# Fitting a Minibinder to a TAP-like Protein

A protein surface that mixes aromatic and aliphatic side chains with arginines poses a chemical problem: a binder must cover the nonpolar groups without stranding charges or hydrogen-bonding groups away from water. Here that surface belongs to a TAP-like protein from Pseudomonadota, possibly a single domain of it, and the binder has 87 residues.

Target sequence: MPVALDEGEALAGIGWGQDNPAYRQVFSSTFLPSATFDELQWFNEFQRRTTSPENAVRFLSAFGDIDVRHRLALVHVPTLVIHSQRDGRIPIDSARKIAAAIPDAQFMSLESDGHLLLGREPAAREFVEAVRRFVAS

Starting binder: EEFDIKEEAKKNAKEFAKFMGIYDEDDDDIVVVVEDDDDDDVVYVGVYIYDDDDDDEVSVLPRMRATKDGDFFPDPDETPVVEKKRN

In silico complex, binder last:
């Protein structure tokens, strides 16, 4: 399933992404809907410092082309699939389908609306604790 | 040698993981690993949680690609999946 923001809209929006703060703010808020202003500012500055506009286009285009559904049945190791309950970019049903396609998979939802987790959210701690339990098992 | 691609990649991975609440410098079981590639201008970085008893590991971030120009972004050829575990 492709990401919610398709490449066509992202490429057409590159005119907006020519250092357009409003576009960047909208883009970042889809990853972190509950983030405070300071958290969004950190994330935007991190992206600006670490991702050129050209690489951002390559990254979004490459992710839009990813289709691994045919390979999931080949995953024969124990797997844990974790997904935020209210992820606005990728619906949780897509993660459930991934878990269902992997023979030895467990599925866990997190109480979060972010595609990325924020350090202050209890879900971040839940994520780490769940991974620790999984690794130890 | 003012720019160390490996050290910059580690720094970026730690900052990003700290922002998401999944990296703490005090946790001995969370490790940042840098992988060299044949291309001296590119390295890959992963953040993992390890089980010392069984030498098992799980990736908690997508593998990140870092370049000498300071870029740091997810490797587009990898699917974000929790790393496999040996029992």
């Amino acid at each position: 399933m492709p990401v919610a923001l398709d490449e066509g809209e992202a490429l057409a929006g590159i005119g907006w992404g020519q250092d357009n703060p409003a576009y960047r703010q909208v883009f970042s808020s889809t990853f972190l809907p509950s983030a405070t202003f300071d958290e969004l500012q950190w994330f935007n500055e991190f992206q600006r410092r670490t991702t050129s506009p050209e690489n951002a286009v390559r990254f979004l285009s490459a992710f839009g082309d990813i289709d691994v559904r045919h390979r999931l049945a080949l995953v024969h190791v124990p797997t844990l699939v974790i997904h935020s309950q209210r992820d606005g970019r990728i619906p949780i049903d897509s993660a459930r389908k991934i878990a269902a396609a992997i023979p030895d998979a467990q599925f866990m939802s997190l109480e979060s609306d972010g595609h990325l987790l924020l350090g202050r959210e209890p879900a971040a701690r839940e994520f780490v604790e769940a991974v620790r339990r999984f690794v130890a098992s | 040698e003012e720019f160390d691609i490996k050290e910059e990649a580690k720094k970026n991975a730690k900052e990003f993981a700290k922002f998401m609440g999944i990296y703490d410098e005090d946790d001995d079981d969370i490790v940042v690993v840098v992988e060299d590639d044949d291309d001296d201008d590119v390295v890959y970085v992963g953040v993992y949680i390890y089980d010392d008893d069984d030498d098992d590991e799980v990736s908690v971030l997508p593998r990140m690609r870092a370049t000498k120009d300071g870029d740091f972004f997810p490797d587009p050829d990898e699917t974000p999946v929790v790393e496999k575990k040996r029992n």

All structures are computed, and each effect comes from comparing predicted interfaces, not from measurement.

At the start, the binder's first helix lies against the target's Trp42, Phe43, Phe46 and Leu116 to Leu118. Binder strands and loops meet the target helix bearing Phe127, Val131 and Val135, while the binder's Glu15 and Asp29 pair with target Arg49 and Arg132, respectively. Each round changes the running best, initially this design, and is compared with it.

## Round 1

Serine in place of Phe19, phenylalanine in place of Val58 and leucine in place of Lys85 are predicted to weaken binding greatly. No reliable complex emerges. In the binder's first helix, Phe19 had nestled among target Leu32, Glu39, Trp42, Phe43 and Leu118, a space serine cannot fill. Its loss is a plausible cause, although a ring at position 58 might also crowd target Val131 and Val135.

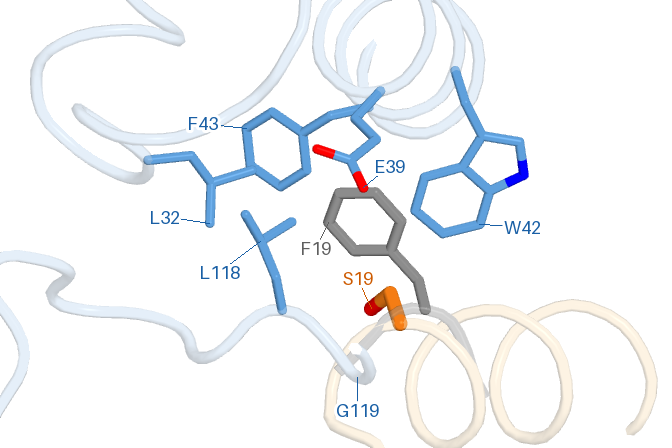
Serine replaces Phe19 near target Leu32, Trp42, Phe43 and Leu118, with the old side chain gray, the new one orange and target residues blue. Dashes in these pictures mark polar contacts in a single prediction; the text follows the consensus of the predictions, so the two can differ.

## Round 2

Isoleucine in place of Phe73 and arginine in place of Lys84 are predicted to be neutral. Ile73, on a binder strand, keeps the contact with target Asn55 and adds Thr51, suggesting that a ring is unnecessary here. Arg84, like the lysine, only grazes the target. Neither change is kept.

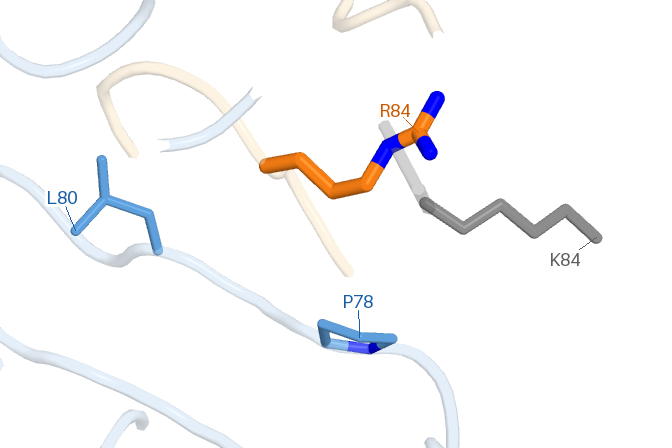
Arginine replaces Lys84 near target Pro78 and Leu80, with the old binder superimposed on the new pose.

## Round 3

With glutamine in place of Met20, phenylalanine in place of Asp77 and threonine in place of Glu78, predicted binding is stronger. Gln20 preserves methionine's contacts with target Leu116 and Leu117, and its amide adds a hydrogen bond to the Leu117 backbone. The two loop changes remove negative charges but make no lasting contact. The hydrogen bond may explain the gain, though its effect is not isolated. All three changes enter the running best.

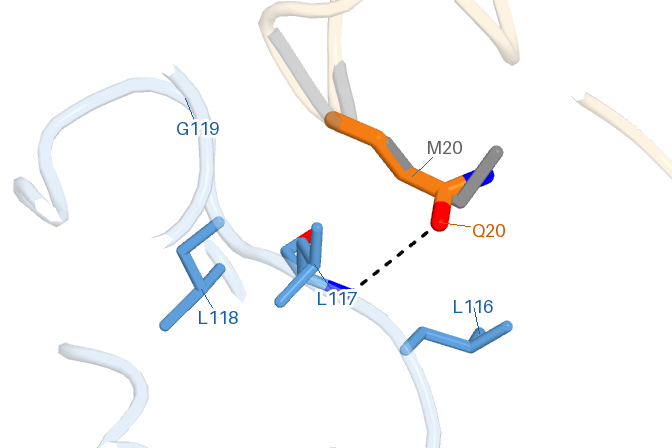
Glutamine replaces Met20 beside target Leu116 to Gly119.

## Round 4

Methionine in place of Asn12, alanine in place of Ile30, glutamine in place of Ile49 and arginine in place of Asp56 give a far poorer predicted binder. The complex cannot be modelled with confidence. Methionine cannot reproduce Asn12's hydrogen bond to target Arg49, and glutamine puts a polar group where Ile49 met target Val131 and Arg132. Either could matter, as could the changes at the more peripheral positions 30 and 56.

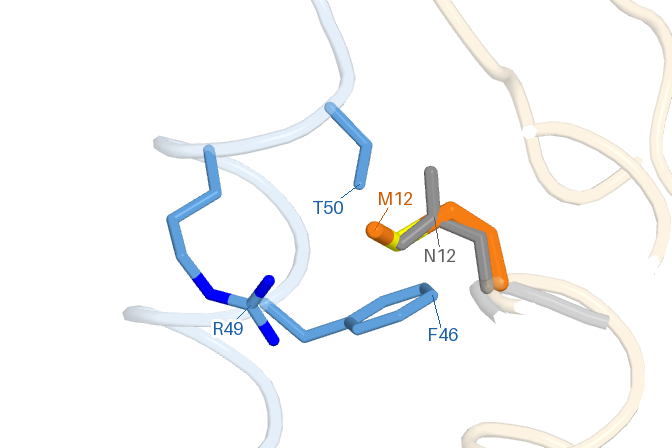
Methionine replaces Asn12 near target Phe46, Arg49 and Thr50.

## Round 5

Threonine in place of Glu83 leaves predicted binding essentially unchanged. On the binder's last strand, it turns glancing contacts into closer ones with target Val77 and Thr79, but without evident benefit, and is not kept.

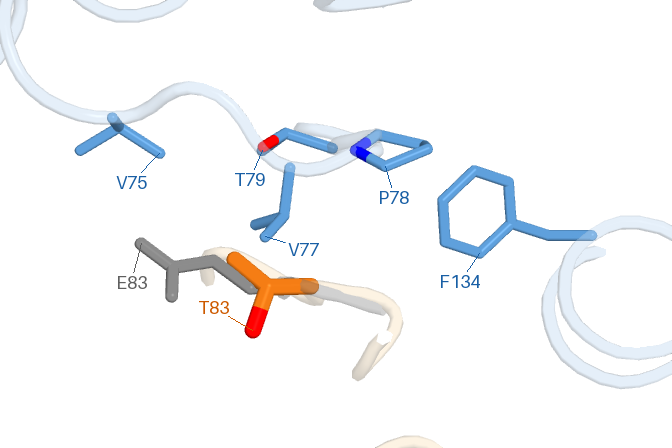
Threonine replaces Glu83 near target Val77, Pro78 and Thr79.

## Round 6

Glutamine in place of Asn12, phenylalanine in place of Glu15, arginine in place of Phe19 and proline in place of Arg86 are predicted to be severely damaging. No dependable pose is found. Phe15 cannot form the salt bridge with target Arg49, and Arg19 would bring charge into a largely nonpolar pocket. Both are reasonable suspects, but the four changes cannot be separated.

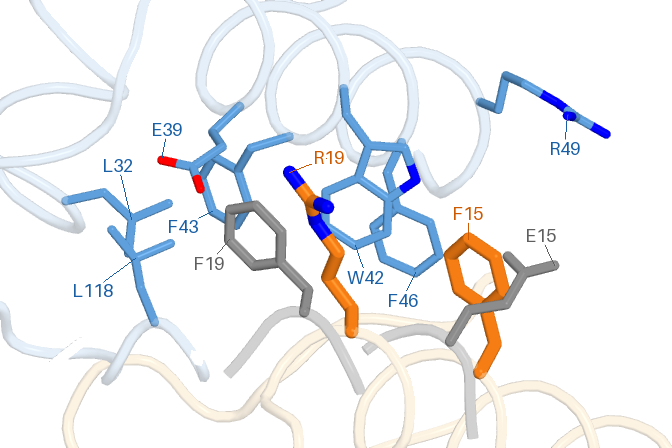
Arginine replaces Phe19 and phenylalanine replaces Glu15 near target Trp42, Phe43, Phe46 and Arg49.

## Round 7

Alanine in place of Val60, leucine in place of Arg65, asparagine in place of Asp75 and leucine in place of Pro76 are predicted to strengthen binding. Where the loop proline touched target Ala62, Leu76 reaches Phe31, Phe43 and Leu116, and its backbone hydrogen-bonds to target His115. Leu65 finds target Phe59, and the binder's Phe77 now meets target Phe31.

Ala60 gives up most of valine's contact, and Asn75 only brushes target Phe63. Better burial of the target's aromatic rings probably underlies the gain, and all four changes are carried forward.

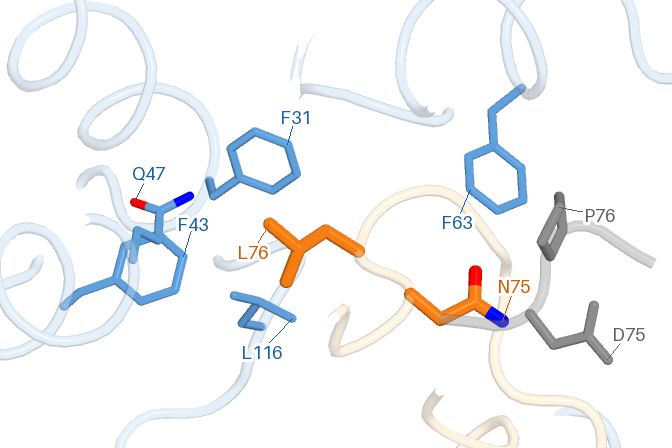
Leucine replaces Pro76 and asparagine replaces Asp75 near target Phe31, Phe43, Phe63 and Leu116, with the old binder superimposed on the new pose.

## Round 8

Methionine in place of Phe77 is predicted to be tolerated, with no gain. It loses target Phe27 but retains Phe31, Leu60 and Phe63, so a flexible nonpolar chain seems to serve as well as a ring. The running best keeps Phe77.

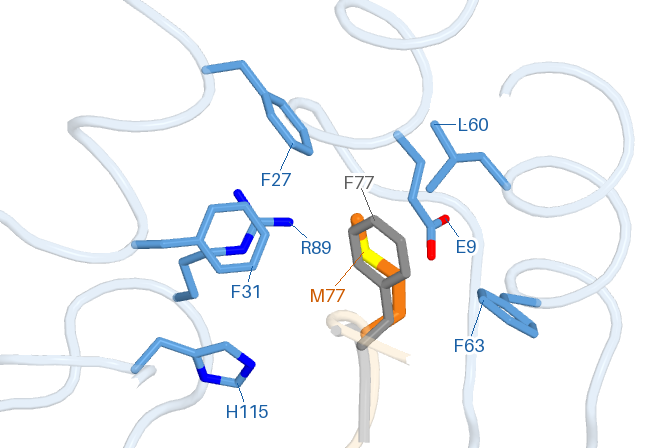
Methionine replaces Phe77 near target Phe27, Phe31, Leu60 and Phe63.

## Round 9

With valine in place of Glu15 and arginine in place of Phe19, predicted binding is much weaker. The binder has no convincing placement. As in round 6, it loses both the carboxylate facing target Arg49 and the ring beside target Trp42 and Phe43. These two helix changes suffice for the predicted damage, though their shares are unknown.

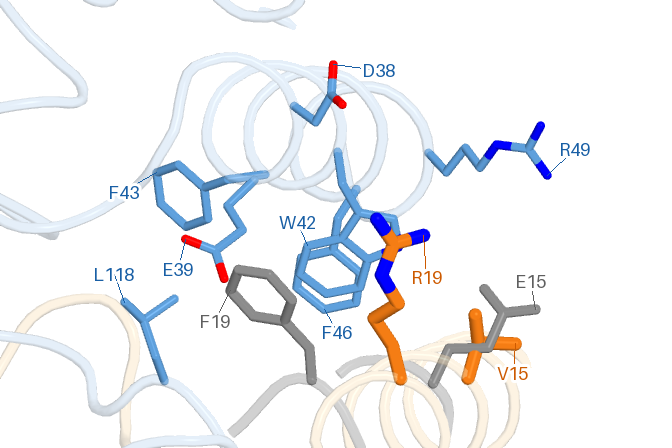
Arginine replaces Phe19 and valine replaces Glu15 near target Trp42, Phe43, Arg49 and Leu118.

## Round 10

Tyrosine in place of Phe19 and histidine in place of Gln20 are predicted to be strongly deleterious. The modelled complex is too uncertain to interpret. Tyrosine adds only a hydroxyl, but the pocket may have no room or partner for it. Alternatively, histidine may fail to reproduce glutamine's hydrogen bond to the target's Leu117 backbone.

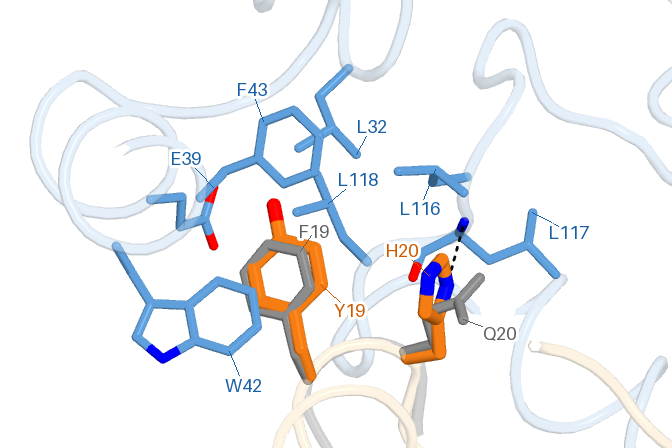
Tyrosine replaces Phe19 and histidine replaces Gln20 near target Trp42, Phe43 and Leu116 to Leu118.

## Round 11

Tryptophan in place of Leu76 is predicted to be neutral. The indole keeps target Phe31 and exchanges Phe43 and Leu116 for Trp16, Phe27 and Gln47, while the backbone bond to target His115 persists. The trade appears even, and leucine stays.

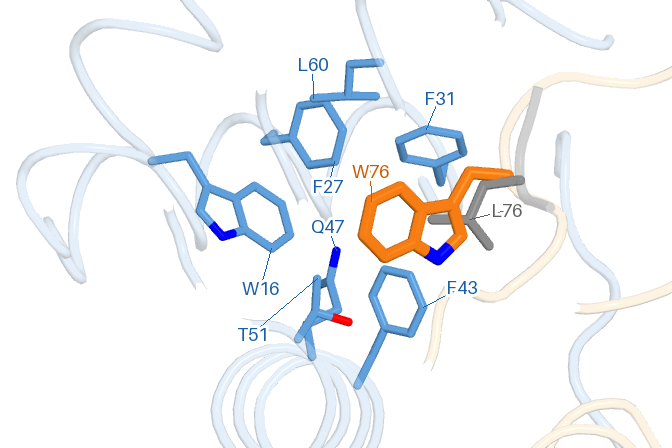
Tryptophan replaces Leu76 near target Trp16, Phe27, Phe31, Phe43 and Gln47.

## Round 12

Asparagine in place of Ile49, serine in place of Tyr50 and isoleucine in place of Leu76 are predicted to weaken binding substantially. Asn49 loses target Val131 and only skims Arg132, and the salt bridge from binder Asp29 to that arginine disappears. Ser50 loses a faint contact with target Val135. Ile76 keeps most of leucine's contacts, though not target Phe43, so the two strand changes seem the likelier cause.

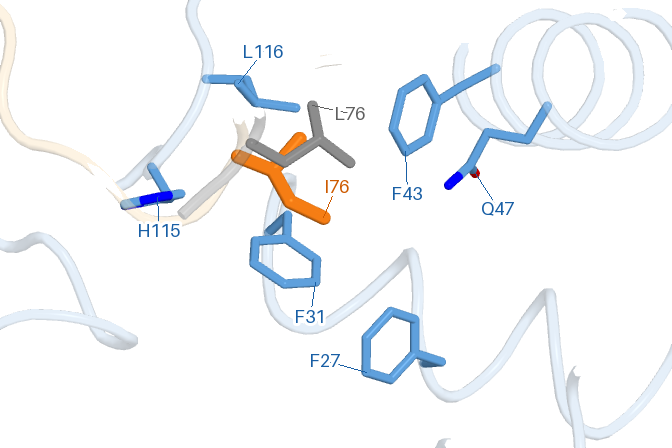
Isoleucine replaces Leu76 near target Phe31, Phe43, His115 and Leu116.

## Round 13

Alanine in place of Phe72 makes a poorer predicted binder. This strand position retains its backbone hydrogen bonds to target Thr50 and Thr51 but no longer covers Phe46. The binder's Met64 moves into contact with that ring, apparently without compensating. The aromatic side chain thus seems to contribute beyond the backbone pairing.

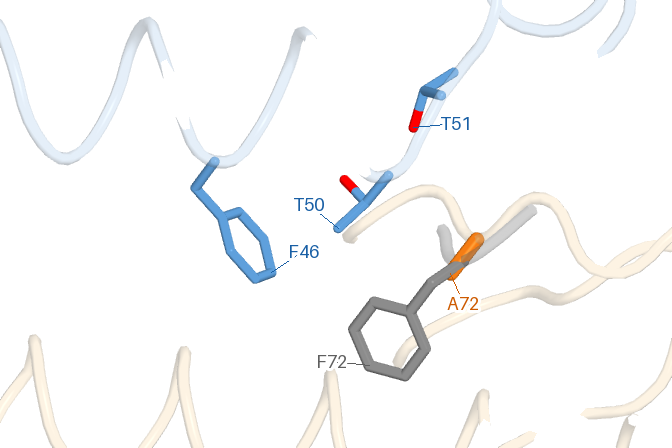
Alanine replaces Phe72 near target Phe46, Thr50 and Thr51.

## Round 14

Alanine in place of Lys11 and threonine in place of Asp56 have no appreciable effect on predicted binding. Ala11 removes a positive charge near target Arg49, and Thr56 rests against target Val135. Both look chemically favorable, but some contacts lapse elsewhere, including that of binder Phe77 with target Phe63. Neither change is kept.

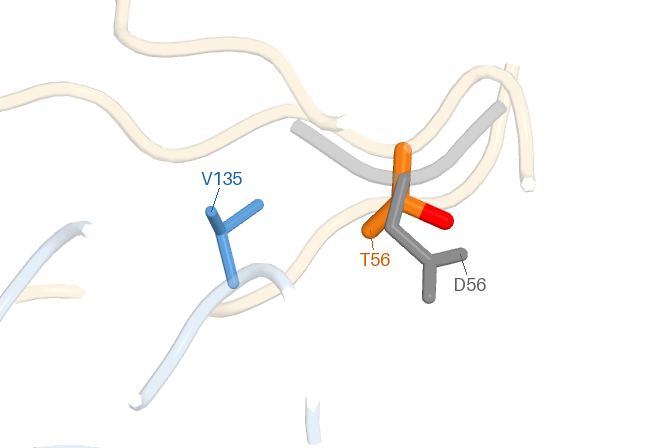
Threonine replaces Asp56 beside target Val135.

## Round 15

Serine in place of Asp56 and arginine in place of Lys84 are predicted to be tolerated, without advantage. Ser56 remains marginal. By now the binder's Lys84 pairs with the target's Pro78 backbone and hydrogen-bonds to the backbone near the target's C-terminus. Arginine, also long and cationic, does much the same, and the running best is unchanged.

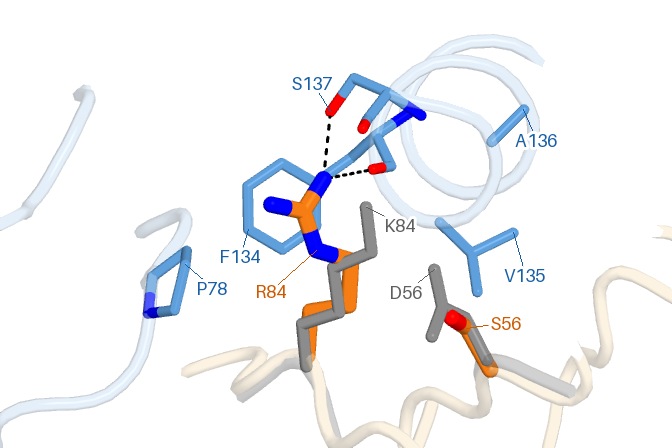
Arginine replaces Lys84 and serine replaces Asp56 near target Pro78, Phe134, Val135 and Ser137.

## Round 16

Glycine in place of Ile49 is predicted to be highly damaging. Contact with target Val131 and Arg132 vanishes at this position, and neighbors suffer too: binder Asp29 loses its salt bridge, and binder Asp51 leaves target Val135. This single change suggests that isoleucine both covers the target helix and supports the surrounding binder structure. That reading also fits the polar replacements in rounds 4 and 12.

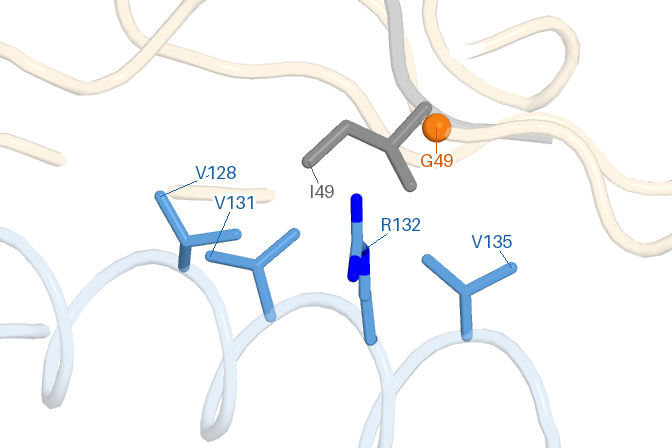
Glycine replaces Ile49 near target Val128, Val131, Arg132 and Val135.

## Round 17

Tyrosine in place of Glu57 is predicted to be beneficial. The contacts do not explain why, since both residues only graze target Val135. Tyrosine may suit the binder's strand better or reduce its considerable negative charge. It joins the running best.

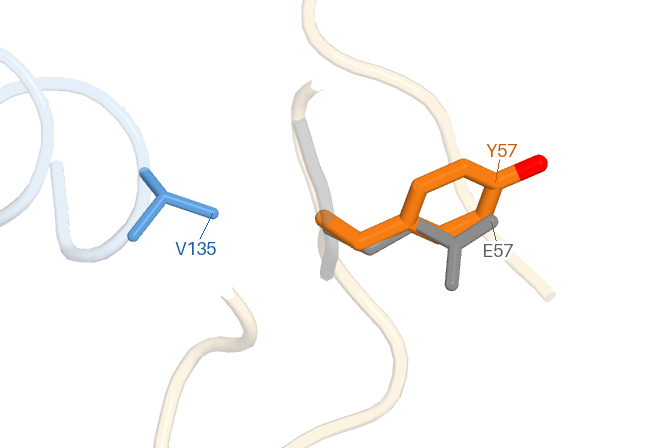
Tyrosine replaces Glu57 near target Val135.

## Round 18

Threonine in place of Glu83, now on the updated binder, is again predicted to be neutral. It keeps target Val77 and adds Thr79, but this seems to be worth little, and the change is set aside.

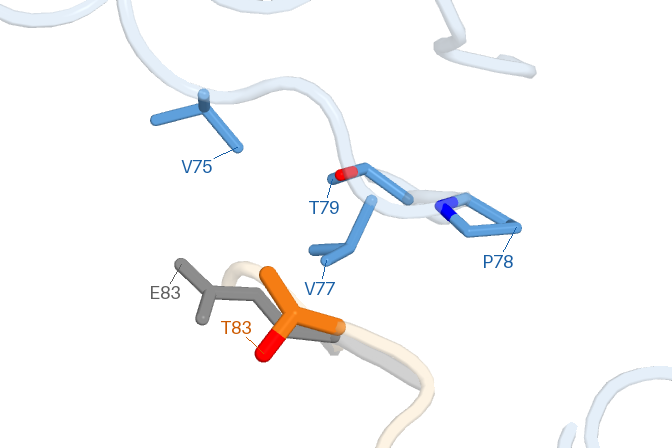
Threonine replaces Glu83 beside target Val75, Val77, Pro78 and Thr79.

## Round 19

Alanine in place of Val58 together with threonine in place of Glu83 is predicted to be advantageous. Thr83 makes the same contacts as in round 18, so the gain points to Ala58, alone or in combination. Yet alanine largely withdraws from target Val131, Phe134 and Val135. A smaller side chain may let the strands settle more comfortably, though the contacts do not establish this. Both changes are kept.

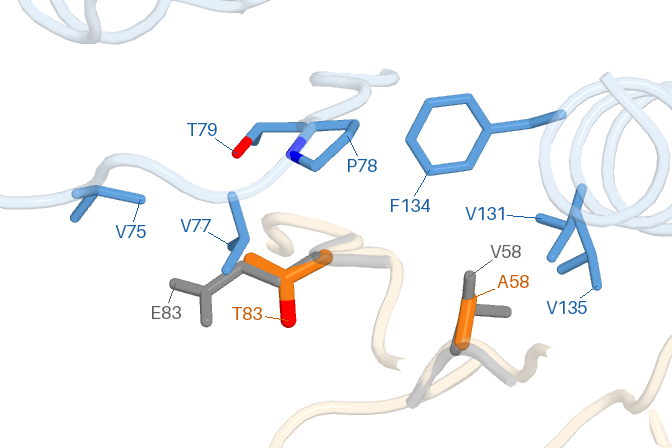
Threonine replaces Glu83 and alanine replaces Val58 near target Val77, Thr79, Val131, Phe134 and Val135.

## The final design

The design from round 19 is the best overall. It combines the changes from rounds 3, 7, 17 and 19, has a confidently modelled interface, and is a far better predicted binder than the starting design.

Final binder: EEFDIKEEAKKNAKEFAKFQGIYDEDDDDIVVVVEDDDDDDVVYVGVYIYDDDDDDYASALPRMLATKDGDFFPNLFTTPVVTKKRN

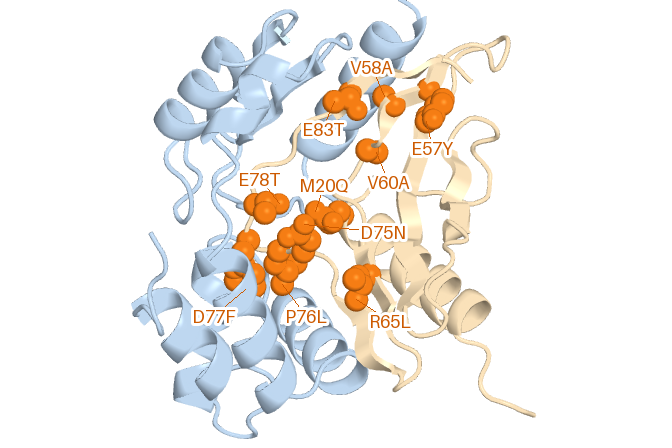
The final complex shows the target in pale blue and the binder in pale orange, with side chains that differ from the start as orange spheres.

## What this target wants

The predictions favor nonpolar side chains over the target's exposed hydrophobic patches. The clearest cases are the binder's Ile49, against target Val131 and Arg132, and Phe72, over target Phe46. Phe19 also appears central, filling the pocket by target Trp42 and Phe43, although it is never changed alone. Binder positions 76 and 77, near target Phe31, are more permissive: leucine or tryptophan suits the first, and phenylalanine or methionine the second.

Around these patches, the favored designs supply polar partners. Binder Gln20 reaches the target's Leu117 backbone, Asn12 and Glu15 engage target Arg49, and Asp27 and Asp29 meet target Arg132. A long basic side chain at binder position 84 fits the target's C-terminal end.

The predictions argue against polar residues or glycine at binder position 49, against trimming Phe72 and, less directly, against polar or charged groups at position 19. Nor do they reward bulk for its own sake: tryptophan adds nothing at position 76, and the best design has alanine at positions 58 and 60.